Side-chain changes in a minibinder against a putative 4-hydroxy-4-methyl-2-oxoglutarate aldolase

The surface covered by the binder was mostly helical and joined two distant parts of the target sequence, the N-terminal segment and a stretch near the C terminus. The target was a putative 4-hydroxy-4-methyl-2-oxoglutarate aldolase, and the binder was a three-helix protein of 64 residues. All structures and binding effects described here were computed, not measured.

Target sequence: MSAPAERTRAELLERLQRVDLPTLGHHLEQGFVSPAIRRLGQPRRMAGTAATLALDTPDATAVNRALVALRPGEVLVVDMGGDHRHAAIGAVTAAAARARGATGILVDGVVTDVDALMDMSSGMPVHARGTSCLTTKRLDGRGGRHQVPVDIGGVRVAPGDIVLGDANGVIALPPASLAAVVHQAEVSDAAEPGLIQRIRAGEDLRTLLHLG

Starting binder sequence: MSEYIKKNVKLLKRLFAERLEELKNDPKATEEDVEFLLALYDALEQSVEKGNDAIIVSLAKVLA

Here is the predicted structure of the unmutated complex.
Amino acid sequence: MSAPAERTRAELLERLQRVDLPTLGHHLEQGFVSPAIRRLGQPRRMAGTAATLALDTPDATAVNRALVALRPGEVLVVDMGGDHRHAAIGAVTAAAARARGATGILVDGVVTDVDALMDMSSGMPVHARGTSCLTTKRLDGRGGRHQVPVDIGGVRVAPGDIVLGDANGVIALPPASLAAVVHQAEVSDAAEPGLIQRIRAGEDLRTLLHLG
Amino acid sequence: MSEYIKKNVKLLKRLFAERLEELKNDPKATEEDVEFLLALYDALEQSVEKGNDAIIVSLAKVLA
């Protein structure tokens, strides 16, 4: 039975959850978030669609409004406007994101409550630049813009972009850009274990590796 | 572009039209679903223009 069109995007995301992220790096040059943004939460694959928040001030009320708006399968993507001092995400905000069905949190800035974020009960992959004890403040909520294009670690991320993350880092790209390479990446992934086994068996590297 | 790919582009454009029509009649479909399908079509047309067979194959497997 042919899948409805809404399933086409969801099926792409399911395929991308199984593709090794560095393999995408063989076929793509853009969308790779700065290596300064590292996984600090649960050590599990982040995969979802971007729900973006741009903060102009360290406004916890704006963060809370973005959390309430999250839908299942979204990744909360927070642009701190260059603020690397105020943590927008901690234990409570990660729990709220999970309750809304978020599949990850990506912050171009710092987070707090790192022990809670790492705990098995969190269930939330979090990628950020580091940690801080300094937190956002309860302001009027006007310090944030929700669902606008943001800049995260040198990558422009629009609402609805696919966000993928693992121990190596984060990729964020329009779904069509990933659709363009997913098949090649799957083929490459499938071939890799066999190539490694042939190398380990002592086959001639001059026939196995690309030498130009 | 290979002869095999040329024949499949015509089929892909027909499949795209069918999927777009299905989406327009689906009350659960979102604007994001429509935008994604239209972006796939744009990517297909650009890949055909450039003769990039690998991308055409990848997009075909997403649409099918």

Each design was made from the best design so far and compared with it.

Design 1 introduced R19Y in helix 1, where the binder's Arg19 had only grazed target Ala5 and Thr8. The result was a predicted gain, and the change was kept. Tyr19 rested against target Pro4, while binder Leu23 left target Ala5 and binder Asp33 no longer sat near the like-charged target Glu6. Aromatic rings pack well on proline, so this pairing and the eased repulsion may both have helped.

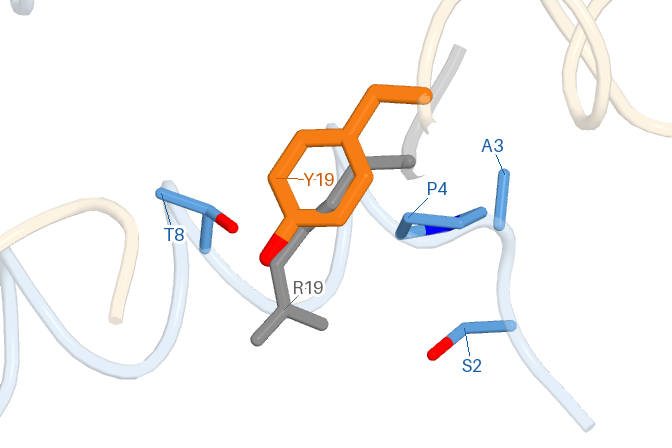
R19Y near target Ser2, Ala3, Pro4 and Thr8, with the old side chain in gray, the new one in orange and target residues in blue. Dashes in these pictures mark polar contacts in a single prediction; only those that persist from model to model count as bonds in the text.

Design 2 combined F36W, I55T and V62F. Binder Phe36, in helix 2, had lain against target Thr8, Arg9 and Pro175, while Ile55 and Val62, in helix 3, had touched target Ala180 and Ala179, respectively. A large predicted loss followed, and the changes were dropped. The binder could no longer be placed reliably. The two enlarged side chains may have crowded the interface, although the three effects could not be separated.

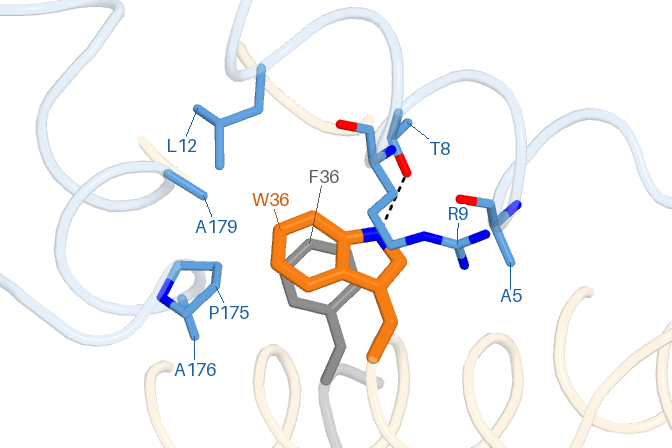
F36W among target Thr8, Arg9, Leu12 and Pro175.

Design 3 carried S58N. The binder's Ser58, in helix 3, had sat on target Ala180 and hydrogen-bonded to the backbone of target Ala179, Ala180, Val182 and His183. This single change caused a large predicted loss, so serine stayed. No dependable complex emerged. A short hydroxyl side chain can reach backbone groups while letting helices lie close together, which the longer amide probably could not do.

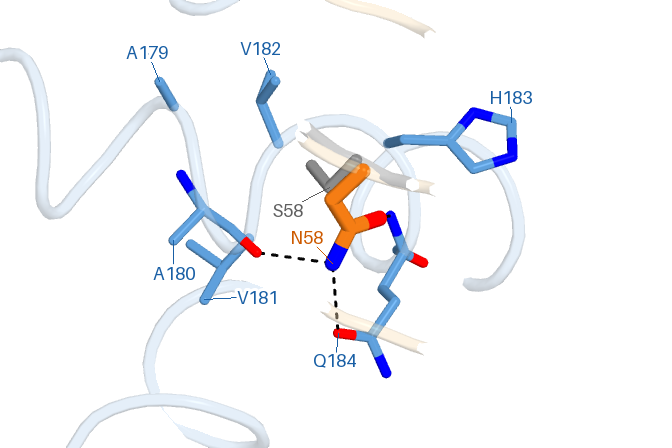
S58N beside the target stretch from Ala179 to Gln184.

In design 4, A54R, I55H and V62Y replaced helix 3 residues that had touched target Gln184, Ala180 and Ala179, respectively. The predicted loss was large, and none was retained. The binding arrangement became uncertain. All three new side chains were bulkier and more polar, a plausible mismatch for an alanine-rich surface.

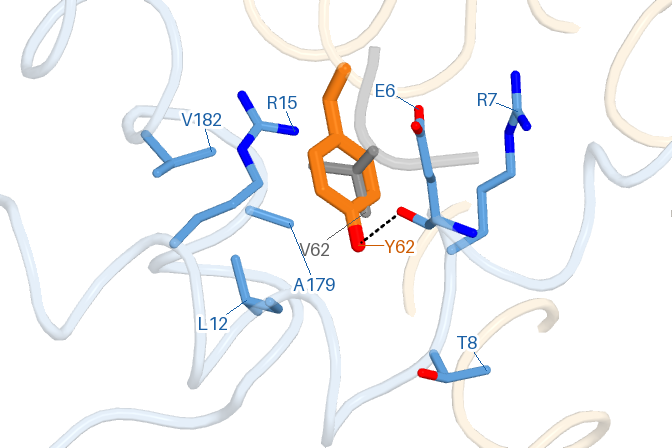
V62Y with target Thr8, Leu12, Arg15, Ala179 and Val182.

Design 5 paired D33K with V62W. Binder Asp33 had touched target Ala5 and formed a salt bridge with target Arg9, and binder Val62 had met target Ala179. The pair was set aside after a large predicted loss. There was no trustworthy placement from which to read contacts. Lysine would be expected to repel the arginine, and tryptophan needs much more room than valine, so either could have been responsible.

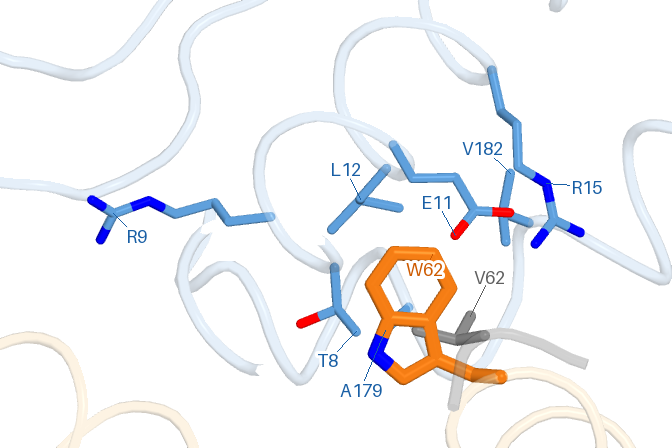
V62W with target Thr8, Arg9, Leu12, Arg15 and Ala179.

Design 6 made the change E22F in helix 1, where the glutamate had leaned on target Pro4. It gave a predicted loss, and Glu22 remained. Phe22 touched the same proline, so the contacts did not explain the difference. A second aromatic residue beside that proline did not repeat the benefit of the first.

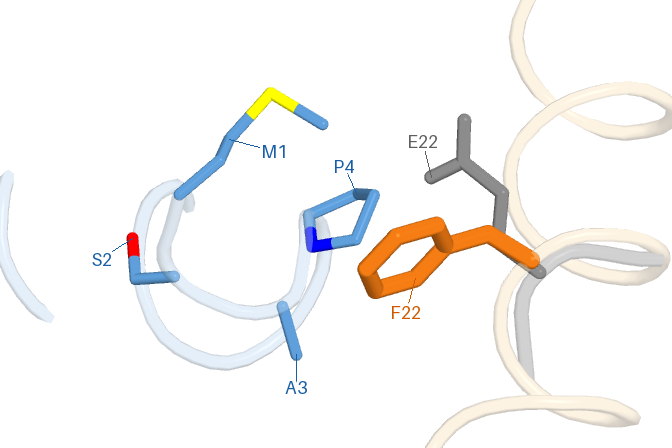
E22F next to target Met1, Ser2, Ala3 and Pro4.

In design 7, F36N replaced the ring that had contacted target Thr8, Arg9 and Pro175. The outcome was a large predicted loss, and phenylalanine was retained. The binder's position was left poorly defined. A small polar amide probably could not stand in for a broad nonpolar ring spanning both segments of the target site.

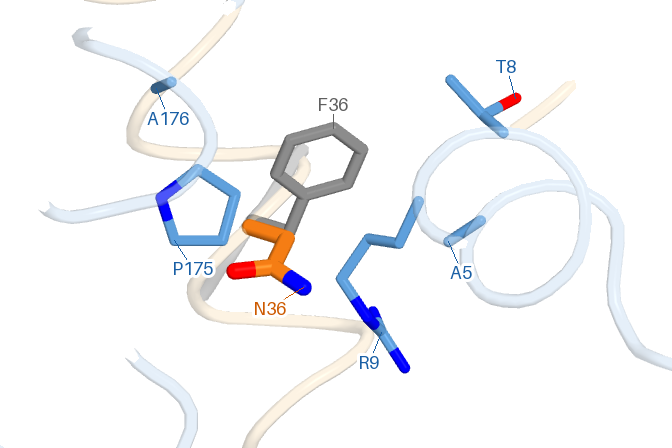
F36N overlaid on the earlier design's pose, with target Thr8, Arg9 and Pro175.

Design 8 brought together K10E, L23A and K61T. Binder Lys10 and Leu23 had no persistent target contact, whereas Lys61 had lain against target His183 and hydrogen-bonded through its backbone to target Arg15. A predicted gain made this the best design so far. Thr61 preserved both interactions and added a hydrogen bond to Arg15, Ala23 brushed target Ser2, and Glu10 stayed off the interface. Elsewhere, binder Lys28 formed a backbone-to-backbone hydrogen bond with target Met1, and binder Asp33 and Val57 reached target Met1 and His183, respectively. The threonine hydroxyl may have helped as a partner for arginine, but no variant isolated it.

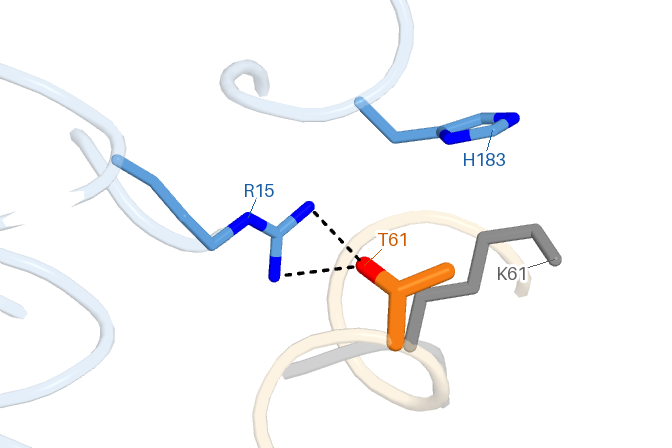
K61T beside target Arg15 and His183.

Design 9 tested V62Y alone, at the valine that had rested on target Ala179. It produced a large predicted loss and was discarded. No reliable bound structure was obtained. Tyrosine here could thus have been enough to account for design 4. Every aromatic replacement of binder Val62 had accompanied a large predicted loss, suggesting too little room for a ring.

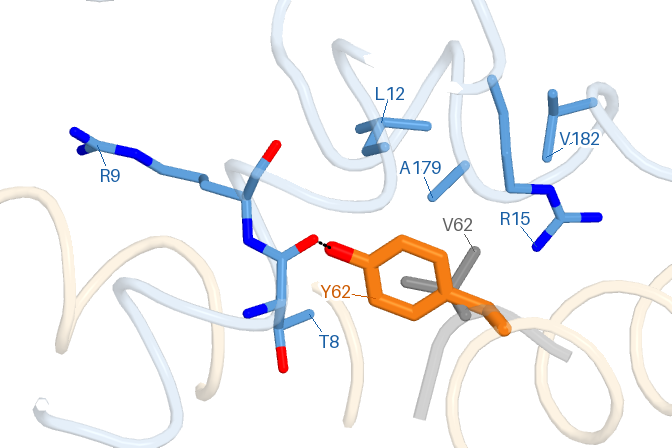
V62Y near target Leu12, Arg15, Ala179 and Val182.

Design 10 contained L12A and A64V. The binder's Leu12, in helix 1, had made no lasting contact with the target, and its terminal Ala64 had only skimmed target Arg7. Together the changes yielded a predicted gain and were carried forward. Neither new residue engaged the target steadily. Binder Ser58 added a hydrogen bond to the backbone of target Val181, while binder Thr61 lost its packing against target His183. The effect may have been indirect, perhaps through the way the binder's helices settled together.

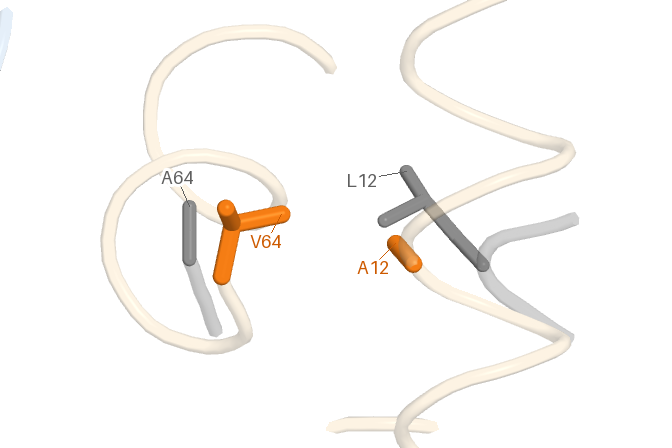
A64V and L12A in the binder, with no target residue near enough to be drawn.

In design 11, E22R reversed the charge of the glutamate lying against target Pro4. Predicted binding was essentially unchanged, and the change was not adopted. Arg22 still touched the proline. Binder Phe36 and Thr61 picked up target Leu12 and His183, respectively, while binder Asp33 lost target Met1 and binder Ser58 lost its bond to target Val181. The sign of the charge seemed to matter little here, perhaps because either side chain could offer its methylene groups to the proline.

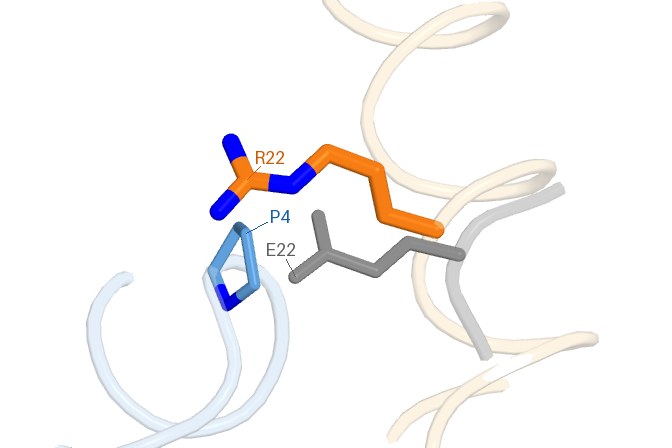
E22R beside target Pro4.

Design 12 combined T30K, L37F and S58Y. Binder Thr30, in a loop, had lightly touched target Met1, and binder Leu37 had met target Ala5. Ser58 had hydrogen-bonded along the target backbone from Ala179 to His183. The set brought a large predicted loss and was not kept. The complex could not be modelled with confidence. Given design 3, a bulky ring in place of serine was a likely cause, although the other changes may have contributed.

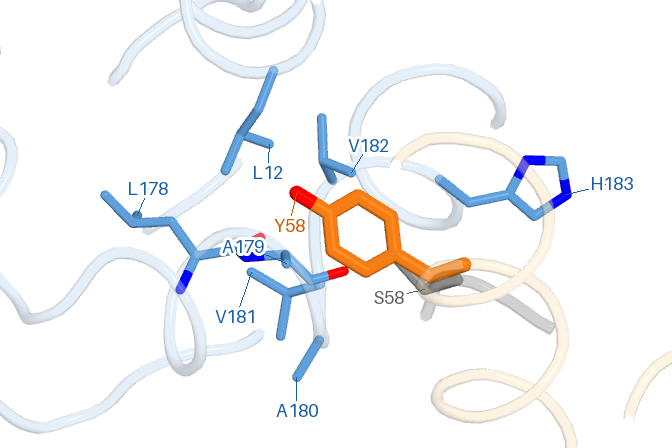
S58Y overlaid on the earlier design's pose, with target Leu12 and Leu178 through His183.

Design 13 introduced E22L, A29E and D33S. Binder Glu22 had touched target Pro4, and binder Ala29 had touched target Ser2. Asp33 had contacted target Met1, Ser2 and Ala5, with a hydrogen bond to the Ser2 backbone and the salt bridge to Arg9. A predicted loss left the best design so far in place. Leu22 had no steady target partner. Glu29 lay against target Ala3 and Ala5 and bonded to the backbone of Ala5 and Glu6, but came near the negative charge of Glu6. Ser33 touched target Ala5 and Glu6 and hydrogen-bonded to the latter, and binder Phe36 reached target Leu12. The missing salt bridge and added repulsion may have outweighed these new contacts.

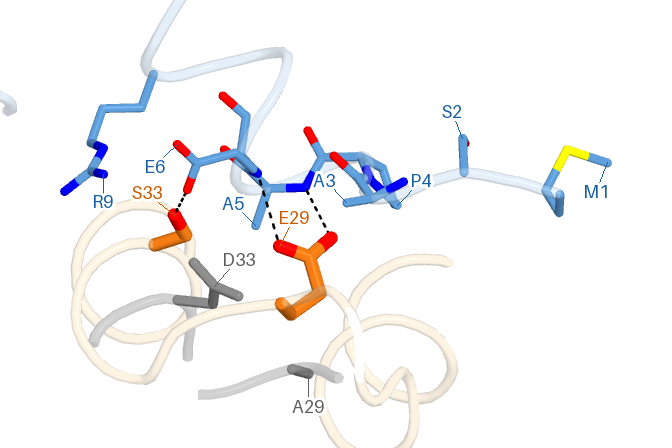
D33S and A29E with target Ser2, Ala3, Ala5, Glu6 and Arg9.

Design 14 carried E22Y, F36P and S58T. Binder Glu22 had met target Pro4, binder Phe36 had covered target Ala5, Thr8, Arg9 and Pro175, and Ser58 had held the target backbone from Ala179 to His183. There was a large predicted loss, and all three were dropped. The modelling gave no convincing placement. Proline removed the ring and could have distorted helix 2, while threonine's extra methyl group might have crowded the serine site, but neither change was examined alone.

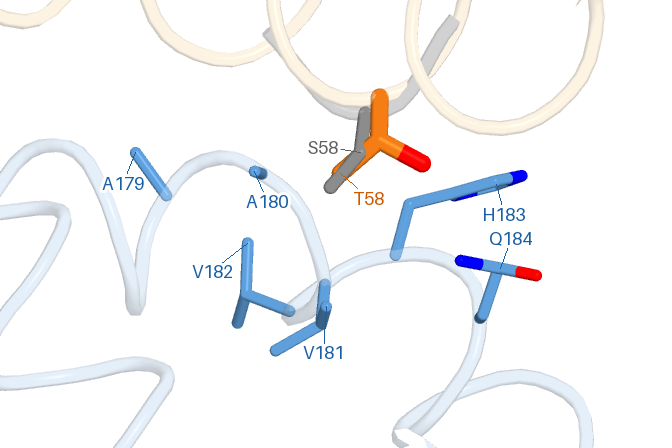
S58T overlaid on the earlier design's pose, with target Ala179 through Gln184.

In design 15, the changes were K28E, A54P and I55V. Binder Lys28 had shared a backbone hydrogen bond with target Met1, and binder Ala54 and Ile55 had touched target Gln184 and Ala180, respectively. All three were kept after a predicted gain. Pro54 and Val55 retained those partners, whereas Glu28 only grazed target Met1 and Ser2. Binder Tyr19 gained a hydrogen bond to target Ser2, and binder Leu37 reached target Thr8. Proline is often well tolerated near the start of a helix, and compact valine may have suited the close approach to alanine, though their separate contributions remained unknown.

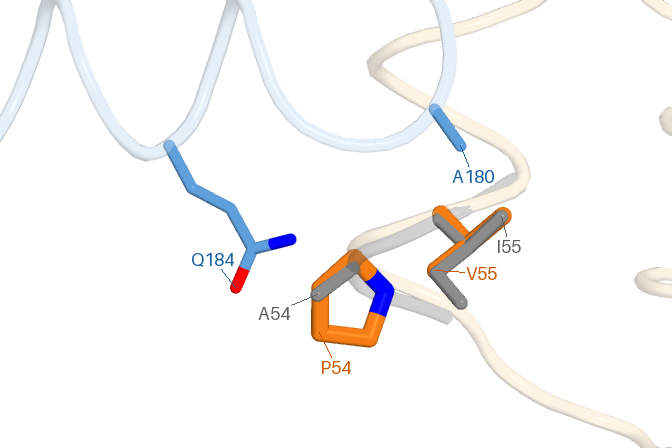
A54P and I55V beside target Ala180 and Gln184.

Design 16 used V64A to restore the starting residue at the binder's C terminus, where valine had made no sustained target contact. This gave a predicted gain and was retained. Ala64 had no steady contact either. Binder Tyr19 lost its bond to target Ser2, and binder Phe36 and Leu37 lost target Ala5 and Thr8, respectively, so the contacts did not account for the result. It did suggest that design 10 had owed its predicted gain to L12A.

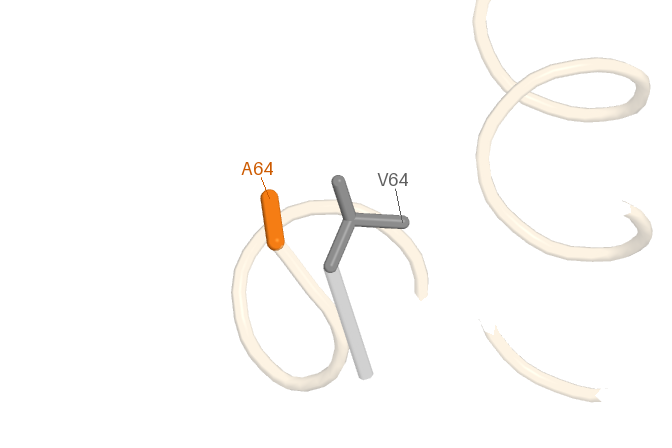
V64A in the binder, with no target residue within drawing distance.

Design 17 placed A29W in the loop after helix 1, where alanine had made only glancing contact with target Met1 and Ser2. The change led to a predicted loss, and alanine stayed. Trp29 lay across target Ala3, Pro4 and Ala5, so broader contact was not enough. As with glutamate in design 13, a larger side chain may have disturbed the fit between this loop and the target's N terminus.

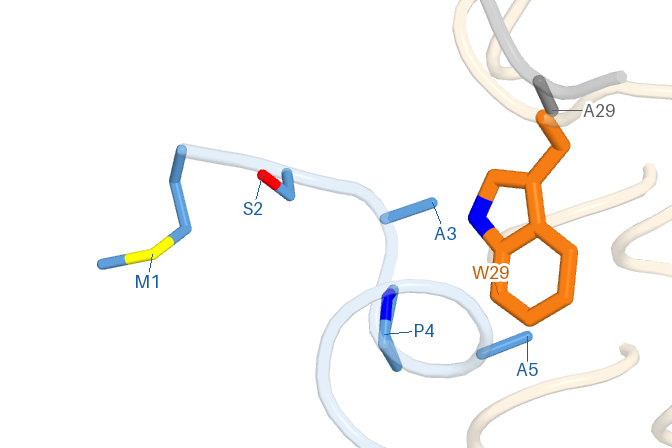
A29W alongside target Met1 through Ala5.

The best design overall was design 16, which had a confidently modelled interface and showed a large predicted gain over the start. It carried K10E, L12A, R19Y, L23A, K28E, A54P, I55V and K61T.

Final binder sequence: MSEYIKKNVELAKRLFAEYLEEAKNDPEATEEDVEFLLALYDALEQSVEKGNDPVIVSLATVLA

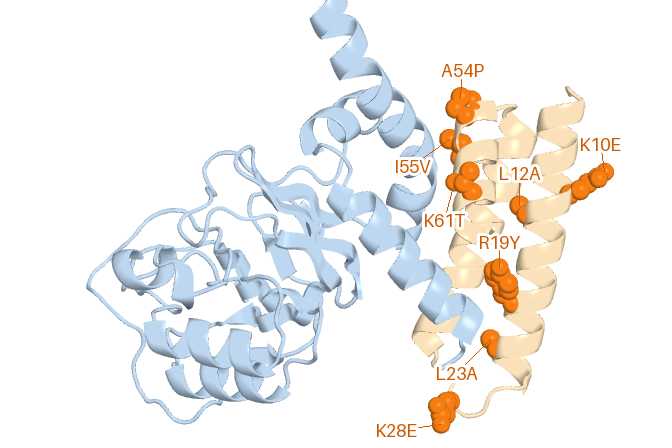
The whole final complex, with the target in pale blue, the binder in pale orange and side chains that differ from the start as orange spheres.

Overall, the predictions favored compact side chains where binder helix 3 met the target's C-terminal stretch. Binder Ser58 supplied hydrogen bonds to the target backbone, and binder Val55, Leu59 and Val62 gave aliphatic cover to target Ala179 and Ala180. Around them, binder Pro54, Val57 and Thr61 met target Gln184, His183 and Arg15, respectively. In helix 2, the favored arrangement had Phe36 bridging target Thr8, Arg9 and Pro175, an acidic Asp33 paired with target Arg9, and Leu37 and Leu40 against target Ala5 and Ala176. In helix 1, it had aromatic Tyr19 on target Pro4, with glutamate or arginine about equally acceptable at position 22.

The predictions weighed most clearly against asparagine at binder position 36 or 58 and tyrosine at 62, and less strongly against phenylalanine at 22 and tryptophan at 29. Other replacements of Phe36, Ser58 or Val62, removal of the acid at 33, and bulky polar residues at 54 and 55 also appeared unfavorable, although that evidence came only from combined changes.